Acylphosphatase from Paucilactobacillus nenjiangensis is the target: MESIKITVTGRVQHVGFRWSVASLAQRLNIKGFVKNLPNGDVYIEAEGPTSMIAEFTKRVQNGPTPLASVEYVDVVNQPLQSFIDFQIR
The starting binder is a nanobody, numbered straight along its chain: QVQLVESGGGLVQAGGSLRLSCAASGRTSSIDVMGWFRQAPGKERESVAAILILSGSTHYADSVKGRFTISRDNSKNTVYLQMNSLKPEDTAVYYCAAVAVVDSETGETYYYWGQGTQVTVSS

A model of the two together, with the target as the first chain:
């Protein structure tokens, strides 16, 4: 089990990014949340098995929807948060 | 492919209620998220409410929390938006939207959009 914080920079708001992230998280059994930040970035906390977290991060970096353009992804480890579901905030 | 058909929009007095419906057809088993966006004149399209199909978890924009409820028909691929205590600020075109997985290997997703239904709330 691993928990990470992800900040995504690029053309990632108003292009359906949060709903696509939630779709991916459900498929990979990732818990946590996704939200828009006031500066135009998208912020994610993701918790799950280490292999699923690695796959999740890879797909987020590649842009889970064709309309998004991911320029930069910052990933920071964090202690387990014990999220019980994945939320769009 | 997924097709989305909305209904239920209209003109209502402030404080009133409307119920929007969105029926999905086509490859509906690939749908992971369904819900509603809206776009008011001169504003960007914004997420209003969503339901995650597998978990049943719901999300609401802060501006509609406590007034709007998203729900789903278990036997049909239909989602509903119950809109109570409507305000003039809720006036917008409401779009049903769905996110579906189109490539199981990459996890690539696409948005599908309905045609939109007008909701007008008069003061």
């Amino acid at each position: 089990m691993e928990s990470i914080k992800i900040t995504v920079t690029g053309r990632v708001q108003h292009v359906g990014f949060r709903w696509s992230v939630a779709s991916l998280a459900q498929r990979l059994n990732i818990k946590g949340f996704v939200k828009n930040l006031p500066n135009g970035d998208v912020y994610i906390e993701a918790e799950g098995p280490t292999s699923m977290i690695a796959e999740f991060t890879k797909r987020v970096q590649n842009g889970p929807t064709p309309l998004a353009s991911v320029e930069y992804v910052d990933v920071v480890n964090q202690p387990l948060q014990s999220f019980i579901d994945f939320q769009i905030r | 492919q997924v097709q989305l058909v909305e209904s239920g929009g209209g003109l209502v007095q402030a404080g009133g209620s409307l119920r929007l419906s969105c029926a999905a057809s086509g490859r509906t088993s690939s749908i992971d998220v369904m819900g509603w966006f809206r776009q008011a004149p001169g504003k960007e399209r914004e997420s209003v409410a969503a339901i995650l199909i597998l978990s049943g978890s719901t999300h609401y924009a802060d501006s509609v929390k406590g007034r709007f409820t998203i729900s789903r028909d278990n036997s049909k691929n239909t989602v509903y938006l119950q809109m109570n205590s409507l305000k003039p600020e809720d006036t917008a075109v409401y779009y049903c939207a769905a996110v579906a997985v189109v490539d199981s290997e990459t996890g690539e997703t696409y948005y599908y959009w309905g045609q939109g239904t007008q909701v007008t709330v008069s003061s």

Every gain, loss and neutral result below is a computational estimate, as are the structures themselves; nothing here has been measured.

## Trial 1: V99T

V99 sits in the binder's CDR3 and rests against the target's W19. Put threonine there instead: for binding to the target, is the V99T variant an upgrade or a downgrade?

A downgrade, the model predicts, so the starting design remains the current lead. T99 keeps no steady contact with the target, and the whole binder shifts. D32 loses its backbone hydrogen bond to the target's Q26, while E44 picks up a salt bridge with the target's R11. The likely reason is polarity: threonine is about valine's size, but its hydroxyl suits a greasy contact with an aromatic ring less well.

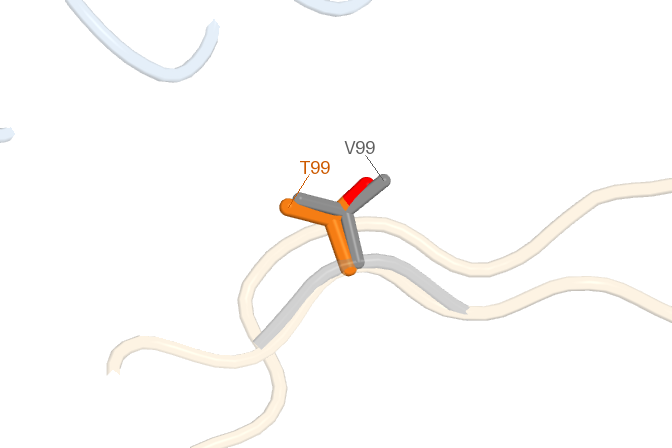
V99T, with the old binder laid onto the new pose: the old side chain is gray and the new one orange, and no target residue, which would be blue, is close enough to be drawn. Here and below, any dashes link polar atoms that lie close in one sampled model; the text follows the consensus of the predictions, so the two can differ.

## Trial 2: L54G with V99T

Now V99T returns with a second swap, L54G. L54, in CDR2, lies against the target's Q26 and also hydrogen-bonds to it through its own backbone; V99 again covers W19. How does the pair affect the affinity of the binder for the target?

Predicted affinity decreases, and by a large margin. The current lead is unchanged. The model finds no placement of this variant it can trust, so there are no new contacts to read. Both swaps remove nonpolar side chain, which may contribute, but the trial cannot say how much of the harm belongs to L54G.

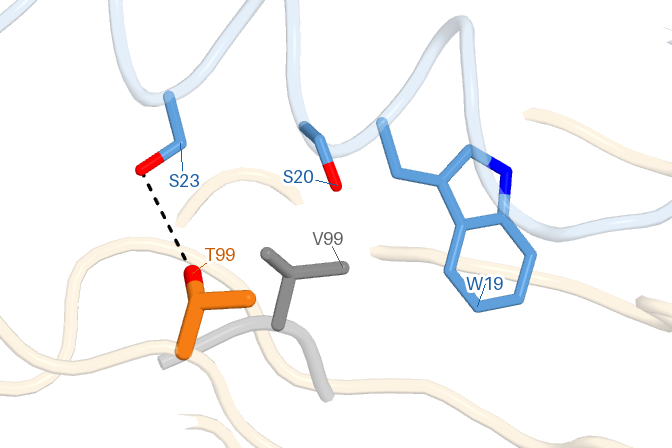
V99T in the double variant, with the target's W19, S20 and S23.

## Trial 3: V33T

V33, in CDR1, nestles against the target's W19 and S23. With V33T, is binding to the target tightened or loosened?

Loosened, by the model's estimate, and the swap is dropped. T33 has only marginal contact with W19 and S23, and the binder shifts again. D32 loses its backbone bond to Q26, and S47 loses its hydrogen bond to W19, though F37 gains contacts with the target's V15, G16 and L67. As at position 99, the inference is that a hydroxyl is a poor exchange for a methyl group beside the tryptophan.

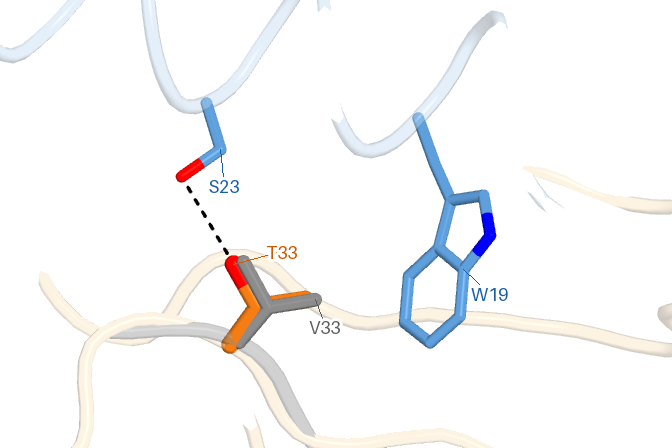
V33T, with the old binder laid onto the new pose, beside the target's W19 and S23.

## Trial 4: Y110F

Y110 is in CDR3 but has no steady contact with the target. Relative to the current lead, would Y110F be expected to raise or lower binding?

Neither; predicted binding is about the same, and the lead stands. F110 makes no steady contact either. The swap removes only a hydroxyl, and since that hydroxyl was not engaging the target, little was at stake.

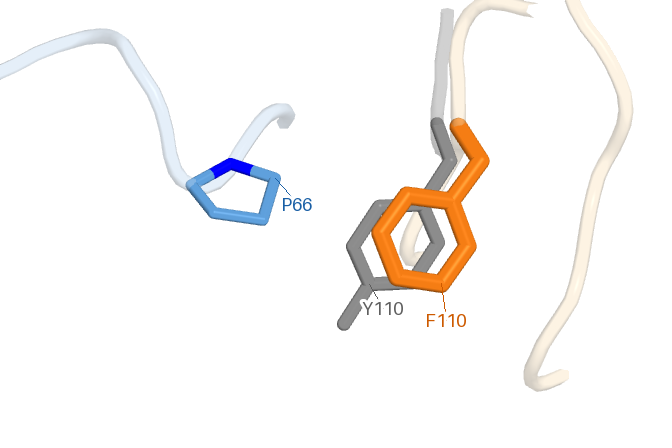
Y110F, with the target's P66 nearby.

## Trial 5: S104T

S104, also in CDR3, just grazes the target's R59. For binding to the target, is the S104T variant an upgrade or a downgrade?

Neither; the prediction is a sideways move, and the swap is not kept. T104 has no steady contact, and H59 elsewhere in the binder lets go of the target's R89. Serine and threonine are both small and carry a hydroxyl, so a small effect at the interface's edge is unsurprising.

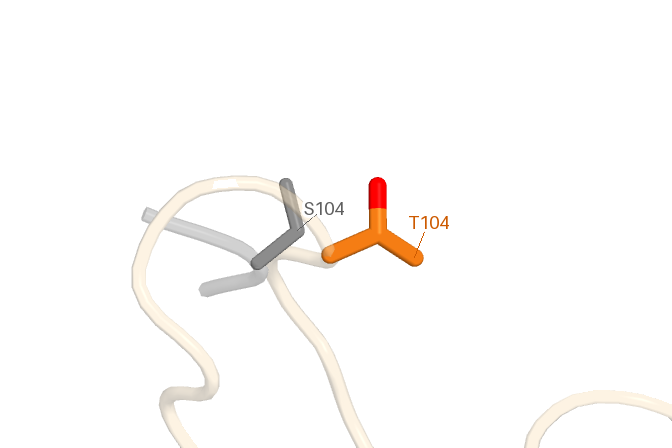
S104T, where no target residue is close enough to be drawn.

## Trial 6: M34L with H59G

Two swaps again. M34, in CDR1, has slight contact with the target's W19. H59, in CDR2, does more: its side chain hydrogen-bonds to the backbone of the target's I88 and lies against I88 and R89. What do M34L and H59G together do to affinity?

No discernible effect is predicted, and the lead is unchanged. L34 keeps its slight touch on W19, while G59 is left with a faint one on I88. Two CDR3 backbone bonds, from E105 to R59 and from T109 to P64, also disappear. The contacts alone would suggest a loss, so they don't explain the result; one swap could also be masking the other.

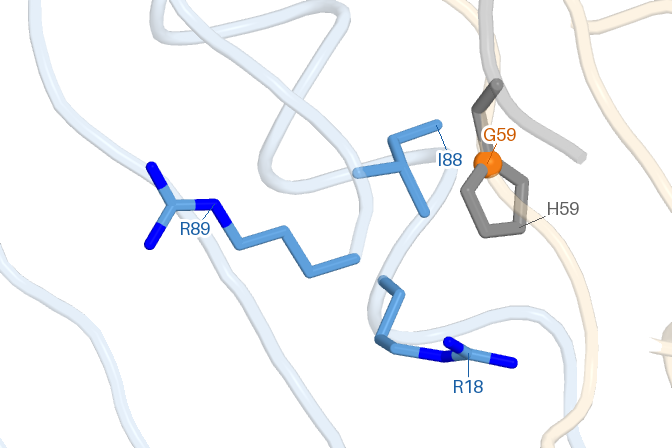
H59G, with the target's R18, I88 and R89.

## Trial 7: S55N

S55, in CDR2, makes marginal contact with the target's Q26. With S55N, is binding tightened or loosened?

Seemingly neither, according to the prediction, so the lead stays. Yet there is a new contact: the side chain of N55 hydrogen-bonds to the backbone of the target's F86. Why no gain? Perhaps because polar groups at a surface can bond to water anyway, so the new bond may add little overall.

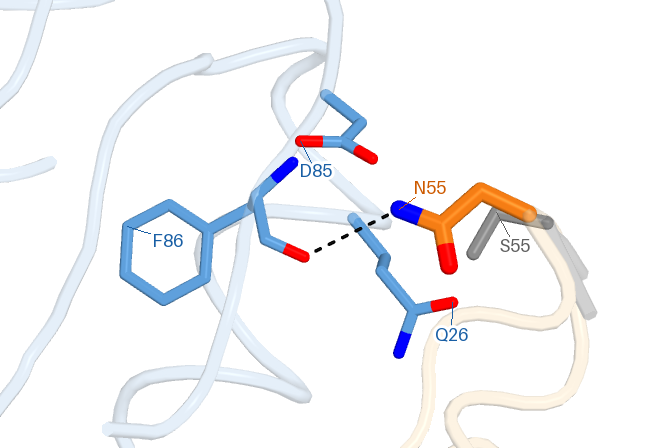
S55N, with the target's Q26, D85 and F86.

## Trial 8: L54G with G107L

L54G comes back, this time with G107L. L54 still has its contact and backbone bond with Q26; G107, in CDR3, only brushes the target's R59 and P64. Would this pair be expected to raise or lower binding?

Raise it, most likely, and by a large predicted margin. Both swaps are carried forward in a new current lead. G54 keeps the backbone bond to Q26, while L107 spreads over the target's L24, R27, L28 and R59. The E105 and T109 backbone bonds to R59 and P64 are lost. The new nonpolar cover from L107 is a plausible source of the gain, but the swaps arrived together, so neither can claim it alone.

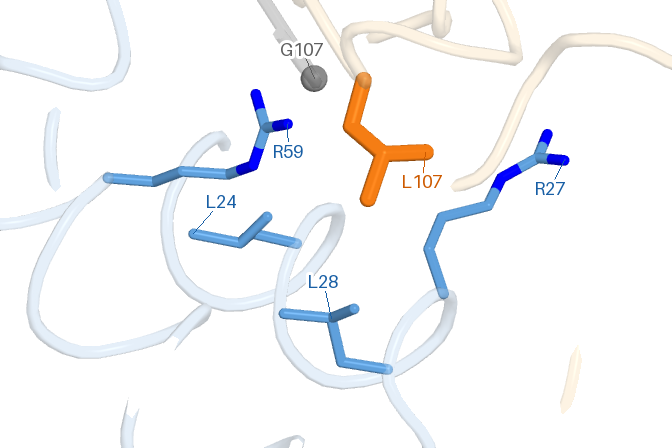
G107L, with the target's L24, R27, L28 and R59.

## Trial 9: G35K

G35, in CDR1, lies close to the target's W19 with little real contact. Is the G35K variant an upgrade or a downgrade?

A downgrade, and a large one, in the model's view; the lead keeps its glycine. No reliable placement emerges, so no new contacts can be described. Glycine has no side chain, and lysine brings a long, charged one, which probably has no room here.

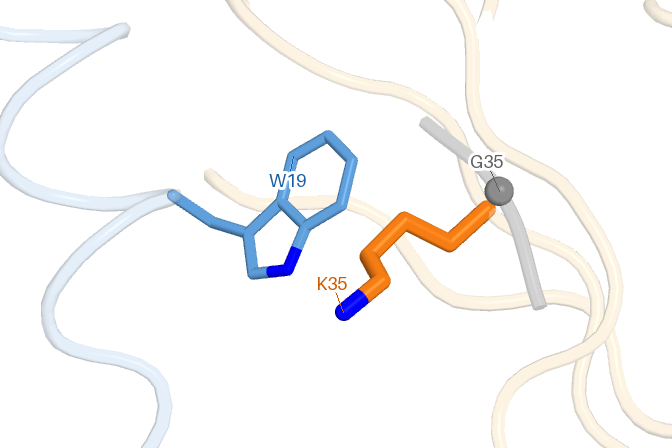
G35K, beside the target's W19.

## Trial 10: S30A

S30, in CDR1, hydrogen-bonds to the target's R27 through its backbone. What does S30A do to the affinity of the binder for the target?

No discernible effect, by prediction, and the lead is unchanged. A30 makes the same backbone bond. That fits simple chemistry: the swap alters the side chain, and the contact never depended on it.

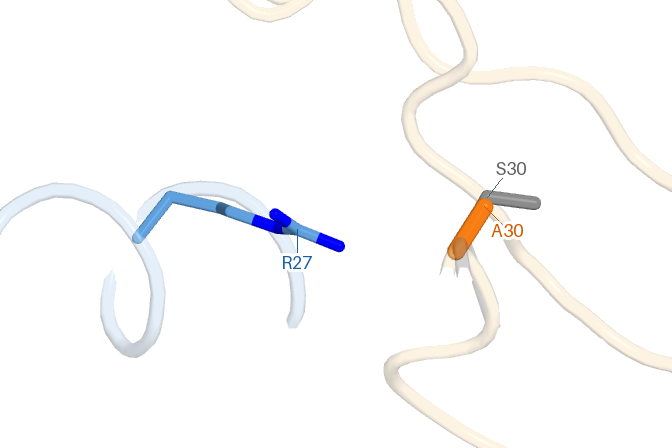
S30A, with the target's R27.

## Trial 11: L52F

L52, in CDR2, is in contact with the target's A22, Q26 and I88. With L52F, is binding tightened or loosened?

Loosened, and severely, the model suggests; the swap is discarded. F52 still meets A22 and I88 but no longer Q26. D32 and G54 both lose their backbone bonds to Q26, although E44, R45 and S47 gain hydrogen bonds elsewhere. The larger, rigid ring probably fits poorly where leucine fitted well.

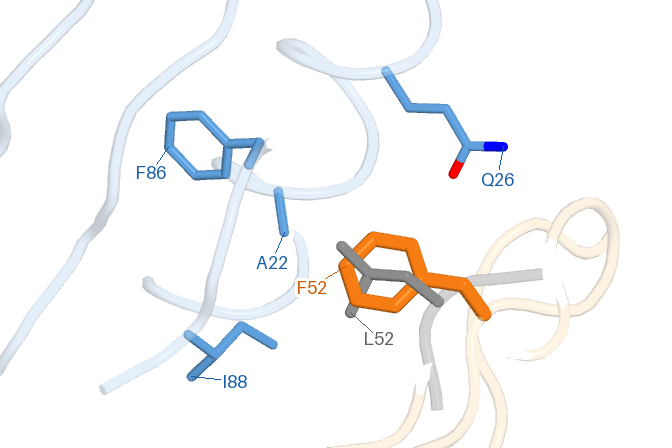
L52F, with the target's A22, Q26, F86 and I88.

## Trial 12: Y111M

Y111, in CDR3, touches the target's G16 and W19, and its side chain hydrogen-bonds to the backbone of G16. Relative to the current lead, would Y111M raise or lower binding?

Raise it, most likely, on the model's estimate, and M111 joins the current lead. Methionine cannot replace the tyrosine's bond, but it still covers G16 and W19. R45 gains a backbone bond to the target's H14, while S30 loses its own to R27. Methionine's flexible, nonpolar chain may settle against the tryptophan more easily, though the contacts don't fully account for the gain.

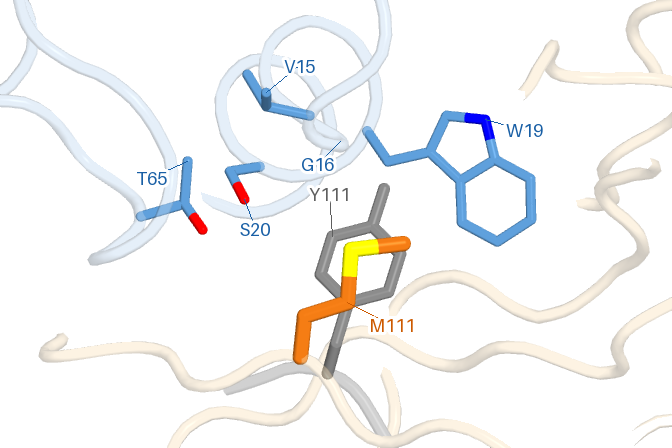
Y111M, with the target's V15, G16, W19, S20 and T65.

## Trial 13: V33A

Back to V33, still set against W19 and S23. This time the replacement is nonpolar but smaller. Is V33A an upgrade or a downgrade?

A downgrade, the prediction says, and valine stays. A33 has only a light touch on W19. S55 and T109 gain hydrogen bonds to the target, yet the estimate still falls. Here the likely cause is size: alanine is too short to fill valine's place.

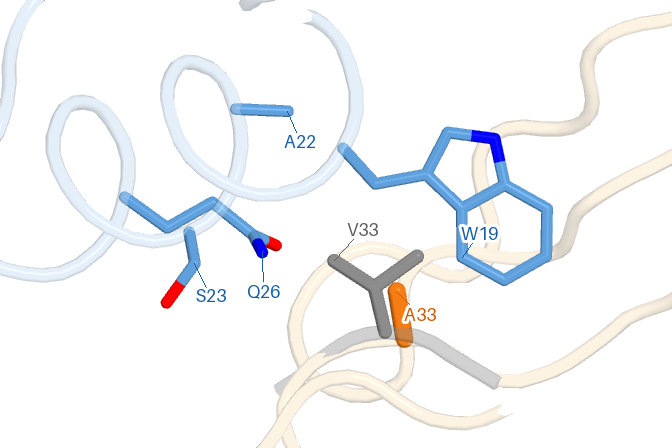
V33A, with the target's W19, A22, S23 and Q26.

## Trial 14: A97T with L107G

A97, in CDR3, sits against W19, and L107 covers the target's L24, R27 and L28. What happens to affinity when A97T and L107G are made together?

Predicted affinity decreases, so both swaps are left behind. T97 still meets W19, but G107 merely skims R59. Losing leucine's nonpolar cover probably hurts, which would agree with the pair that introduced it, although A97T may share the blame.

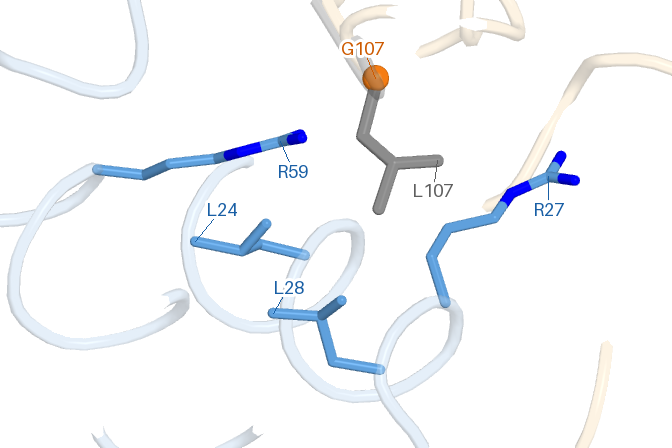
L107G, with the target's L24, R27, L28 and R59.

## Trial 15: T109L

T109, in CDR3, uses its side chain to hydrogen-bond to the backbone of the target's P64. With T109L, is binding tightened or loosened?

Tightened, by the model's reckoning, and L109 enters the current lead. The bond to P64 goes; L109 lies against the target's S20 instead, and L107 regains contact with R59. The larger nonpolar side chain may bury more surface, enough to outweigh one lost hydrogen bond.

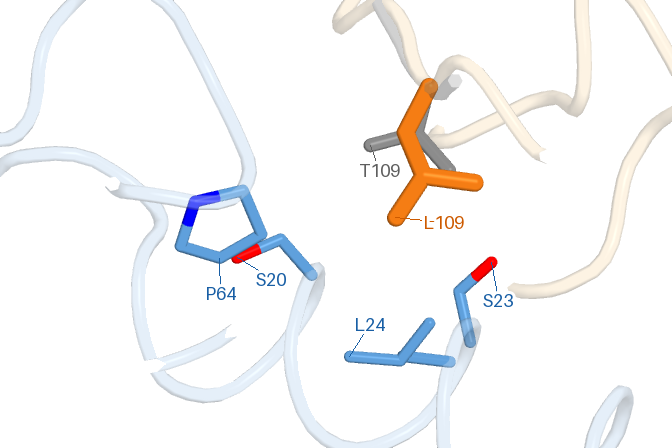
T109L, with the target's S20, S23, L24 and P64.

## Trial 16: A50F

A50, in CDR2, rests against W19. Would A50F be expected to raise or lower binding?

Lower it, most likely, with a large predicted drop; alanine remains. F50 actually touches more, reaching both W19 and I88. But D32 loses its backbone bond to Q26 and its contact with R27, and H59 loses its bond to I88. The probable trouble is bulk: a large ring seems to displace neighbours that were well placed.

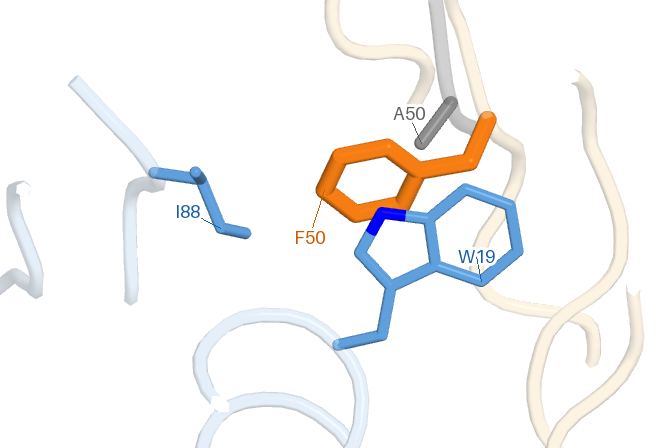
A50F, with the target's W19 and I88.

## Trial 17: H59M

H59 still hydrogen-bonds through its side chain to the backbone of I88 and lies against that residue. Is H59M an upgrade or a downgrade?

Neither; a sideways move is predicted, and histidine stays. M59 keeps the contact with I88 but not the bond, and L109 gains contact with L24. Retained nonpolar contact may offset the missing bond.

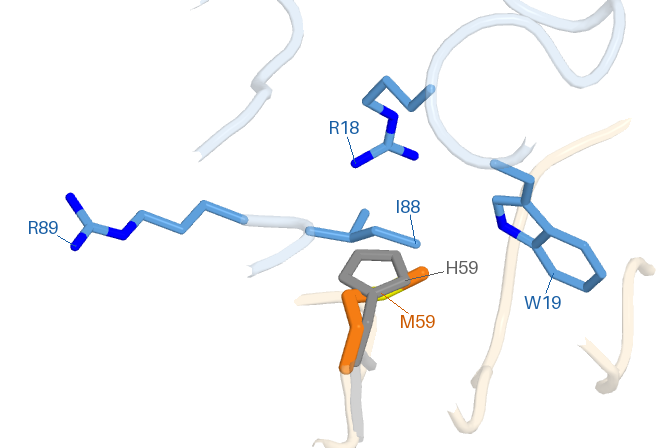
H59M, with the target's R18, W19, I88 and R89.

## What this target wants from a binder

The overall best design carries L54G, G107L, Y111M and T109L, and its predicted gain over the start is large: QVQLVESGGGLVQAGGSLRLSCAASGRTSSIDVMGWFRQAPGKERESVAAILIGSGSTHYADSVKGRFTISRDNSKNTVYLQMNSLKPEDTAVYYCAAVAVVDSETLELYMYWGQGTQVTVSS

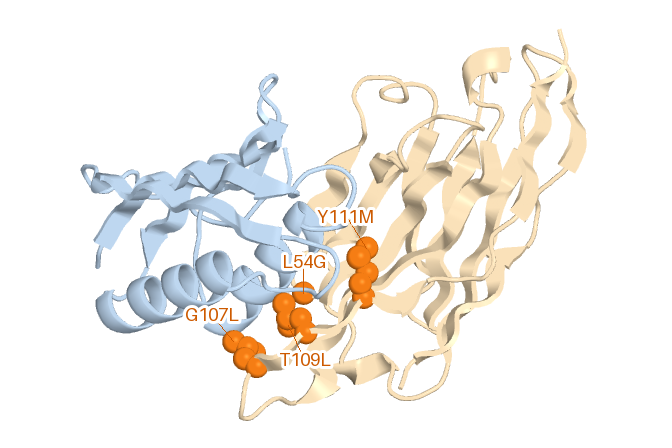
The whole final complex, with the target in pale blue, the binder in pale orange and the side chains that differ from the start as orange spheres.

The predictions favor a snug, mostly nonpolar surface around the target's W19. Position 33 wants valine, since both a polar and a smaller replacement score worse, and position 99 also prefers valine to threonine. Keep positions 35 and 50 small, and leucine at 52: added bulk there is predicted to be very costly.

In CDR3, nonpolar side chains do well at 109 and 111, even at the price of a hydrogen bond. Leucine at 107 looks valuable over L24, R27 and L28, but it was only ever changed alongside another residue. Glycine at 54 is acceptable in the best design, though its own effect was never isolated.

D32 pairs its negative charge with the target's R27 and bonds to S23. It was never varied, so keeping it is a sensible inference rather than a tested rule. Positions 30, 55, 59, 104 and 110 tolerate the swaps tried, leaving room for other needs. Above all, avoid counting contacts alone: A50F gained some and still fell.